# Fitting a helical minibinder to an Ea22-like protein

A tyrosine stands out on one helix of the target, its bulky ring set among small alanines and glycines. Around it lie hydrophobic side chains, scattered charges and an extended loop. The target is an Ead/Ea22-like family protein from Enterobacteriaceae, and the binder is an 85-residue minibinder built on two helices.

Target sequence: MTALNKQALRVPERKRHDWSQAVMRDCDFCDQWSLTVKHENSGCICAICCDAEYTSELKCALESAIDRAEAAEKRIAELEARTVSIPEVRITVAESKRKNLTWRELGAYNEGADVAKEAILAVIRAAGIGVKGE

Starting binder: DDEEAFAELAALIAELIDLRALLRAAQHEVQDAYDDYDDADDDDDDDGERAEREREALQATIARLQHEIRSILARIQEVIERLRQ

Structure prediction before any mutation:
């Protein structure tokens, strides 16, 4: 069976800081006396807290990707559990009169219907949708 | 919702199959008409204008069916994509 068509995990971009302008002070995130840089939300952040922030971003991205994958798997299972019904499309002589077909045309009509049915059902199955009365 | 989408998909598939069957029948009729014209005894059939008009009407039917088929195929693809989201 094919795997779900899932989006790949996008790894968040790690923020780059200019440590050449770092200053020693209490980190506003952990209160440790450390080498800090300016944080985008005001205040100063040390390298350990930058790592923790990035780790938190990675965890959020992973959880989001897992949630999307689980939702996609559930959707596929729902589609596979259901089927589409295709009515009989070959026609009788009586029906051919309603379509204004000659007897020669009736043969070509039913041959065309059989070929078209096989082609479209193959496409439907390739999309993962079940077909009733296979 | 899914119930409506599956019902629409089934109806579109049935219509697509009917349209392609009609197209094949019409293409066959054009060939039969052309073959009959080549073999015809013009002494018995008196109106080449009538035959030409009938052939032109069949070609117009074919063009209409091809347009309808393209439209139905596009709709089928849309419904399948919605179901797979």
């Amino acid at each position: 069976m094919t795997a779900l068509n899932k989006q790949a995990l996008r790894v968040p971009e790690r923020k780059r800081h200019d440590w050449s302008q770092a200053v020693m002070r209490d980190c506003d995130f952990c209160d440790q006396w450390s080498l800090t840089v300016k944080h985008e939300n005001s205040g100063c952040i040390c390298a350990i807290c930058c790592d923790a922030e990035y780790t938190s971003e990675l965890k959020c991205a992973l959880e989001s990707a897992i949630d999307r994958a689980e939702a996609a798997e559930k959707r596929i299972a729902e589609l596979e559990a259901r089927t589409v019904s295709i009515p009989e499309v070959r026609i009788t002589v009586a029906e051919s009169k309603r379509k204004n077909l000659t007897w020669r045309e009736l043969g070509a009509y039913n041959e065309g219907a059989d070929v078209a049915k096989e082609a479209i059902l193959a496409v439907i199955r390739a999309a993962g949708i079940g077909v009733k009365g296979e | 919702d899914d119930e409506e989408a599956f019902a629409e998909l089934a109806a579109l598939i049935a219509e697509l199959i009917d349209l392609r069957a009609l197209l094949r029948a019409a293409q066959h009729e054009v060939q039969d008409a052309y073959d009959d014209y080549d073999d015809a005894d013009d002494d018995d059939d008196d109106d080449g204008e009538r035959a030409e008009r009938e052939r032109e009407a069949l070609q117009a039917t074919i063009a209409r069916l091809q347009h309808e088929i393209r439209s139905i195929l596009a709709r089928i693809q849309e419904v399948i994509e919605r179901l797979r989201q």

All structures here are predicted, and every change in binding is computed from them, not measured. Each step mutates the baseline, meaning the best design so far. Mutations always refer to the binder, whose first helix lies along the site.

## Step 1: R20N, R24G, E52A, R84N

These four mutations are predicted to diminish binding sharply, and no reliable pose emerges. In the baseline, R20 rests on target A116, R24 forms a salt bridge with target E111, and R84 hydrogen-bonds to the backbone of target A127. E52 has no steady partner. Losing three long arginines together may cost too much contact, but their effects cannot be separated.

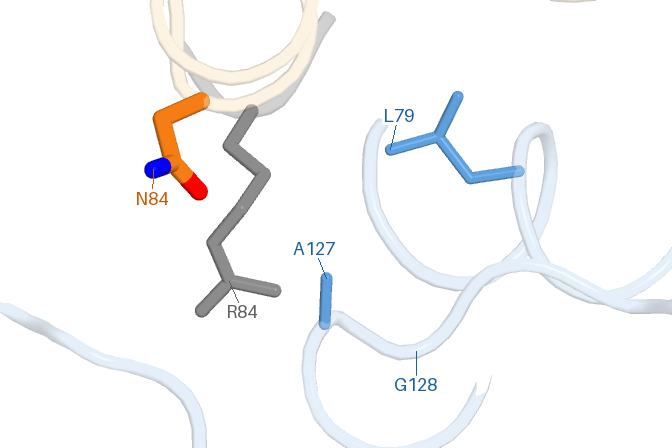
R84N is overlaid on the earlier pose near target L79, A127 and G128, with the old side chain gray, the new one orange and the target's residues blue. Each close-up shows one of several predicted models, with close polar atoms joined by dashes; the text goes by what most predictions agree on, which may be fewer bonds.

## Step 2: D2Y, F6V

With D2Y and F6V, predicted binding is reduced and the binder's placement becomes uncertain. D2 normally pairs with target R75, while F6 nestles among target L79, R82, T83, V84 and I129. Tyrosine lacks the charge for that salt bridge, and valine is probably too short to fill the ring's space.

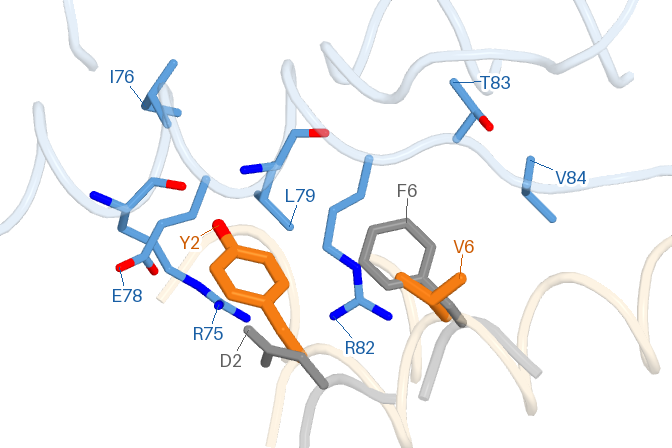
F6V and D2Y are overlaid on the earlier pose beside target R75, L79, R82 and V84.

## Step 3: E3L, I17L, A21I, E29Q

This combination is predicted to diminish binding greatly, leaving no dependable pose. The original I17 sits among target V89, A113, A116, K117 and I120, and A21 fits against target Y109 and A113. Changing shape or adding bulk here could push the helices apart. E3 only grazes target R82, and E29 lies against the like-charged target E105.

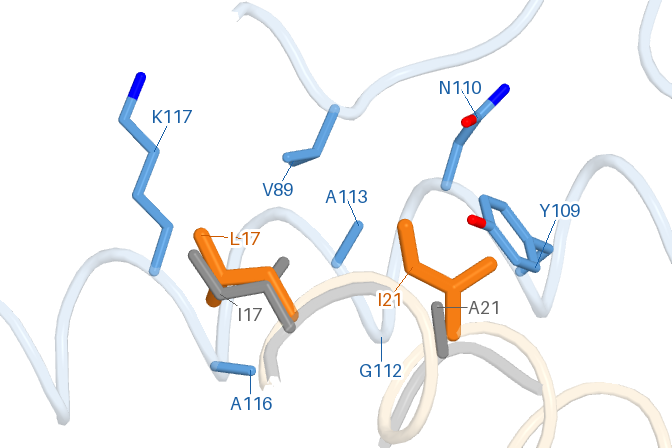
I17L and A21I are overlaid on the earlier pose, facing target V89, Y109, A113 and A116.

## Step 4: L16Y, D32E

Predicted binding is greatly improved by L16Y and D32E. Leucine 16 touches target I120, whereas the broader tyrosine covers A116 as well. Glutamate 32, one carbon longer than aspartate, settles against target R104, which it previously just brushed.

Elsewhere, binder H28 reaches target R104 and binder I76 reaches target I120, while F6 and A14 lose contact with target L79 and P87, respectively. Added reach plausibly explains the gain, though neither mutation is tested alone. Both enter the baseline.

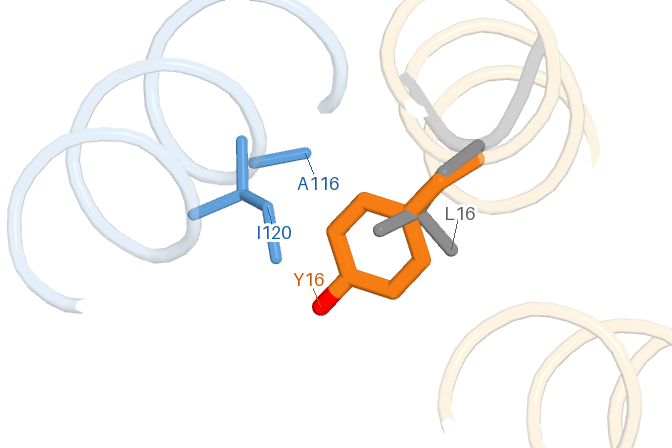
L16Y is shown with target A116 and I120.

## Step 5: D2E, F6S, D18I, H28Q

Together these mutations leave predicted binding much reduced, without a trustworthy pose. Serine is a small, polar substitute for the F6 ring against target V84 and I129. Isoleucine cannot keep D18's salt bridge to target K99 or its hydrogen bond to target Y109. D2E preserves the charge facing target R75 and R82, and H28Q replaces a ring lying on target R104 and A108.

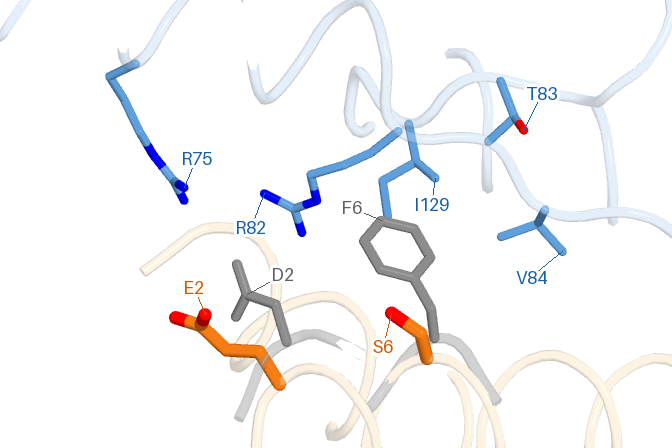
F6S and D2E are overlaid on the earlier pose near target R75, R82, V84 and I129.

## Step 6: I17V, L22R, E29Q, I76V

The set is predicted to diminish binding. Both valines are a carbon shorter than the isoleucines they replace: V17 no longer reaches target I120, and V76 only skims it. R22 still lies on target Y109, but Q29 draws away from target E105, and the binder's D18 loses its salt bridge to target K99. Thinner packing around I120 is one likely cost.

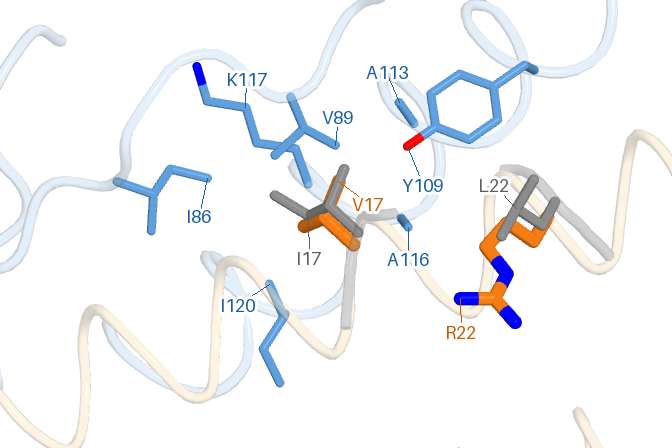
I17V and L22R appear with target V89, Y109, A116 and I120.

## Step 7: I17L, R84Y

After I17L and R84Y, predicted binding is steeply reduced, and no pose is convincing. R84Y puts a rigid ring where a flexible chain meets target A127. Leucine matches isoleucine in size but branches farther out, which may fit poorly between target V89 and A116. I17L also features in step 3, so it is suspect, though never isolated.

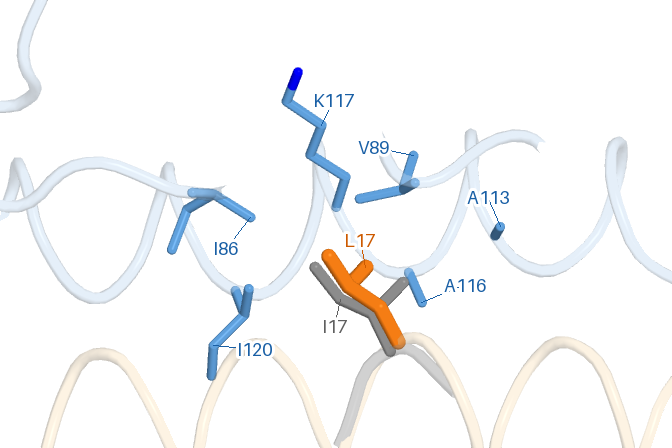
I17L is overlaid on the earlier pose among target I86, V89, A116 and I120.

## Step 8: R24G, E29M

This pair is predicted to diminish binding. Glycine gives up R24's salt bridge with target E111 and most of its packing on target A108 and G112, and it tends to loosen helices. M29 stays against target E105 without a repelling charge, but binder E32 now comes close to that same glutamate. Either change could contribute.

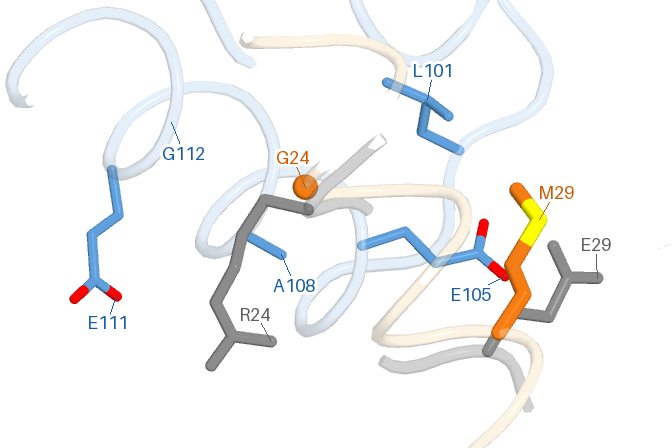
R24G and E29M are shown opposite target E105, A108, E111 and G112.

## Step 9: R20S, D35E

R20S with D35E leaves predicted binding about unchanged. Serine keeps only a faint touch on target A116, where arginine packs, and neither acid at position 35 has a steady partner. The long side chain at position 20 therefore seems dispensable. The baseline stays as it is.

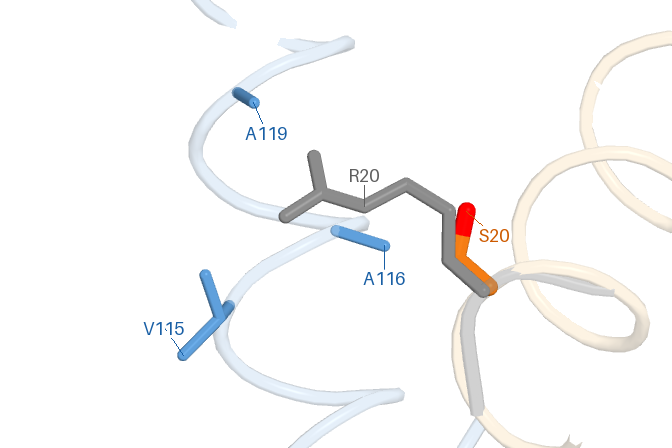
R20S is shown near target V115, A116 and A119.

## Step 10: F6E, Y16R, A21F, E29Y

These mutations are predicted to diminish binding severely. The binder adopts a different pose, with F21 on target V11 and Y29 on target R14 and Y54, while E6 and R16 have no steady contacts. Charges replacing two packing rings, along with a large ring where alanine faces target Y109, probably spoil the original fit.

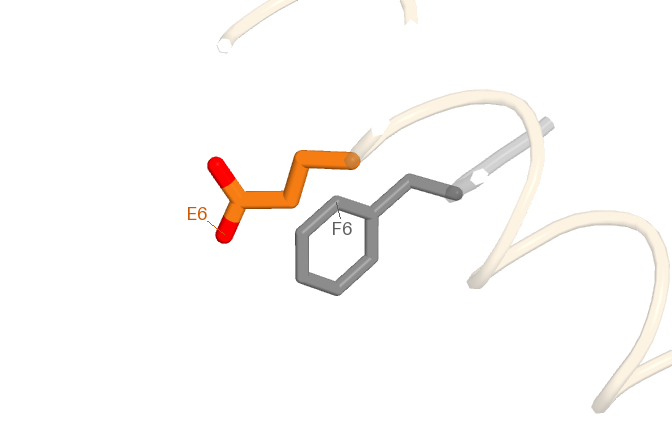
F6E is shown with the old binder laid onto the new pose, and no target residue is near enough to draw.

## Step 11: F6E, Y16M, R20L, A21Y

Predicted binding is heavily reduced with this set, and no clear pose forms. As in step 10, an acid replaces the ring against target V84 and I129, and an aromatic replaces the alanine against target Y109 and A113. These shared features are the natural suspects, although Y16M and R20L also alter the packing over target A116.

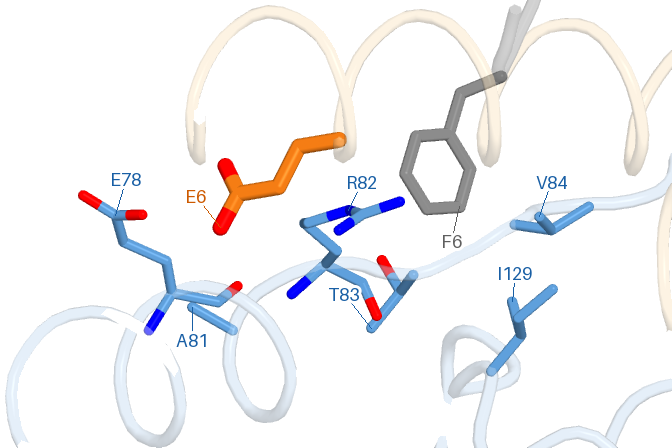
F6E is overlaid on the earlier pose near target R82, T83, V84 and I129.

## Step 12: A10D, I17M, D18L, H28A

This group is predicted to boost binding. D10 hydrogen-bonds to the backbone of target S85, which alanine scarcely contacts. Flexible, unbranched M17 trades target A113 and I120 for I86, keeping V89, A116 and K117. L18 gives up the polar links to target K99 and Y109, and A28 lies against target R104 and E105.

Binder E3 also gains a salt bridge to target R82, and E32 a hydrogen bond to target T102, while I76 leaves target I120. The gain may reflect a slight reseating of the whole helix. All four mutations are carried forward.

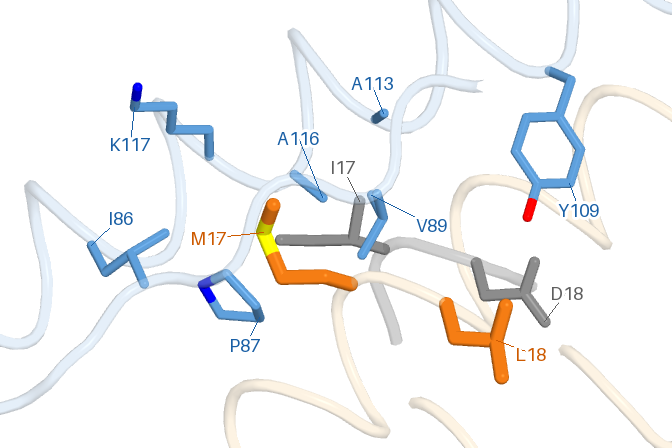
I17M and D18L are shown with target I86, V89, Y109 and K117.

## Step 13: R24G, D35E

With R24G and D35E, predicted binding is essentially unchanged, and the baseline stands. Position 35 now forms a salt bridge to target R104 with either acid. Glycine again forfeits the bridge to target E111, so that pairing appears optional here. The loss in step 8 may thus owe more to E29M, or to the different baseline.

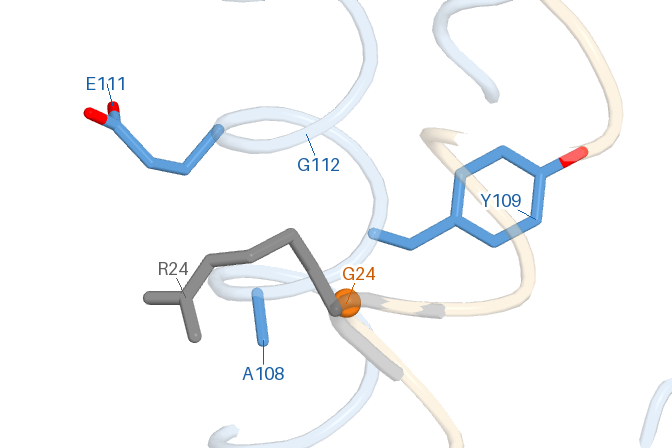
R24G is shown facing target A108, Y109, E111 and G112.

## Step 14: L9T, A25I, E29K, Q31H

These changes are predicted to diminish binding drastically, with no credible pose. Threonine shortens the hydrophobic side chain on target V84, isoleucine adds bulk against target Y109, and histidine replaces the glutamine on target R104. Lysine at 29 looks complementary to target E105, but any benefit fails to rescue the set.

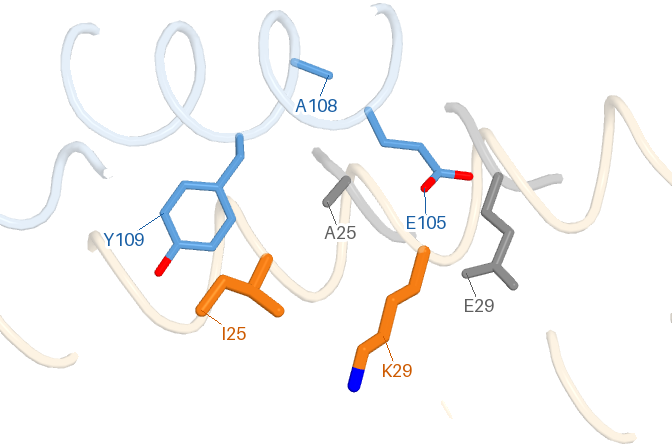
A25I and E29K are overlaid on the earlier pose beside target E105, A108 and Y109.

## Step 15: D10N, A25I, E29L, L73I

Under these mutations, predicted binding is reduced. N10 preserves the hydrogen bond to target S85, L29 hardly meets target E105, and position 73 stays out of the interface. I25 packs on target L101 and E105 instead of Y109, while binder A21 loses target A113 and L22 loses Y109. Bulk at 25 may be wedging the helices apart, which would also fit step 14.

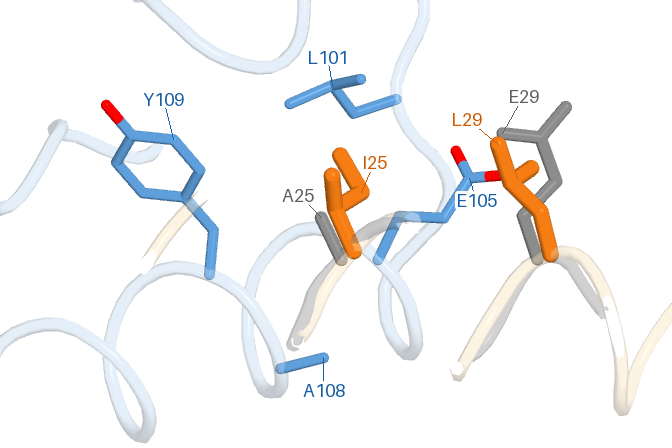
A25I and E29L appear with target L101, E105, A108 and Y109.

## Step 16: F6M, D10E, A25G, R84N

These four leave predicted binding roughly unchanged and are not kept. M6 lies on target R82 and T83, losing the ring's contacts with L79, V84 and I129. G25 and N84 make only light contact, and the salt bridges from binder D2 and E3 disappear. E10 may compensate, since it packs on target V84 and hydrogen-bonds to both the backbone and side chain of S85.

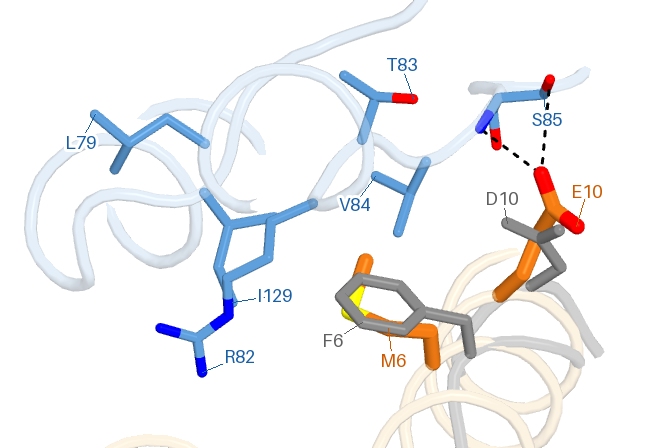
F6M and D10E are shown near target R82, T83, V84 and S85.

## Step 17: A14Y, D41V

Predicted binding holds about level with A14Y and D41V, so neither is adopted. Tyrosine spreads over target P87 and V89, where alanine only brushes P87, and binder I76 regains target I120. Position 41 lies in a loop with no steady target partner. The contacts do not explain why the added packing brings no gain.

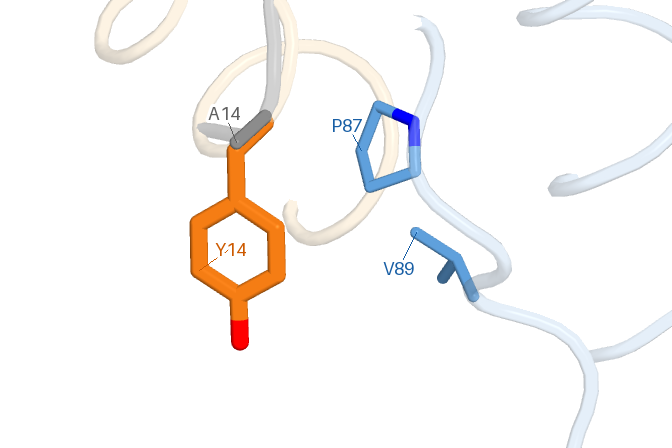
A14Y is shown against target P87 and V89.

## Step 18: I13V, A14L, E29Q, E32M

This set makes little difference to predicted binding and is not retained. V13 keeps target I120 but loses V84, I86 and I124, while L14 packs on target P87. Q29 replaces repulsion from target E105 with a hydrogen bond. M32 also removes a charge near E105, but loses the hydrogen bond to target T102. Gains and losses plausibly cancel.

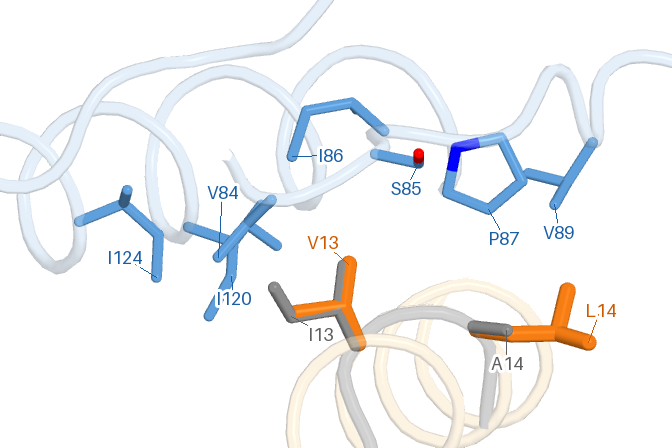
I13V and A14L are shown among target V84, I86, P87, I120 and I124.

## What the target asks of a binder

The best design is the one from step 12, carrying A10D, L16Y, I17M, D18L, H28A and D32E. Its interface is confidently modelled, and its predicted binding is far better than the starting binder's.

Final binder: DDEEAFAELDALIAEYMLLRALLRAAQAEVQEAYDDYDDADDDDDDDGERAEREREALQATIARLQHEIRSILARIQEVIERLRQ

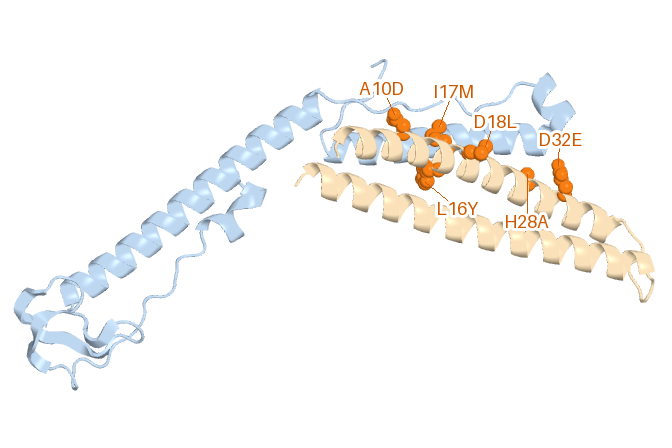
The final complex shows the target in pale blue and the binder in pale orange, with side chains that differ from the start as orange spheres.

The predictions favor a hydrophobic stripe along the binder's first helix. F6 covers target L79, V84 and I129, I13 fits against target I86, I120 and I124, Y16 spans target A116 and I120, and M17 lies between target V89 and A116. Where the binder crosses target Y109, they favor small side chains at 21 and 25.

Polar groups complete the modelled fit: acids at 2 and 3 face target R75 and R82, a hydrogen-bond acceptor at 10 meets the target's S85 backbone, and acids at 32 and 35 lie by target R104. Positions 14, 20 and 24 appear more forgiving.

The predictions discourage small or charged residues at 6, leucine at 17, and bulk at 21 or 25, although each of these warnings rests on mutations made in combination.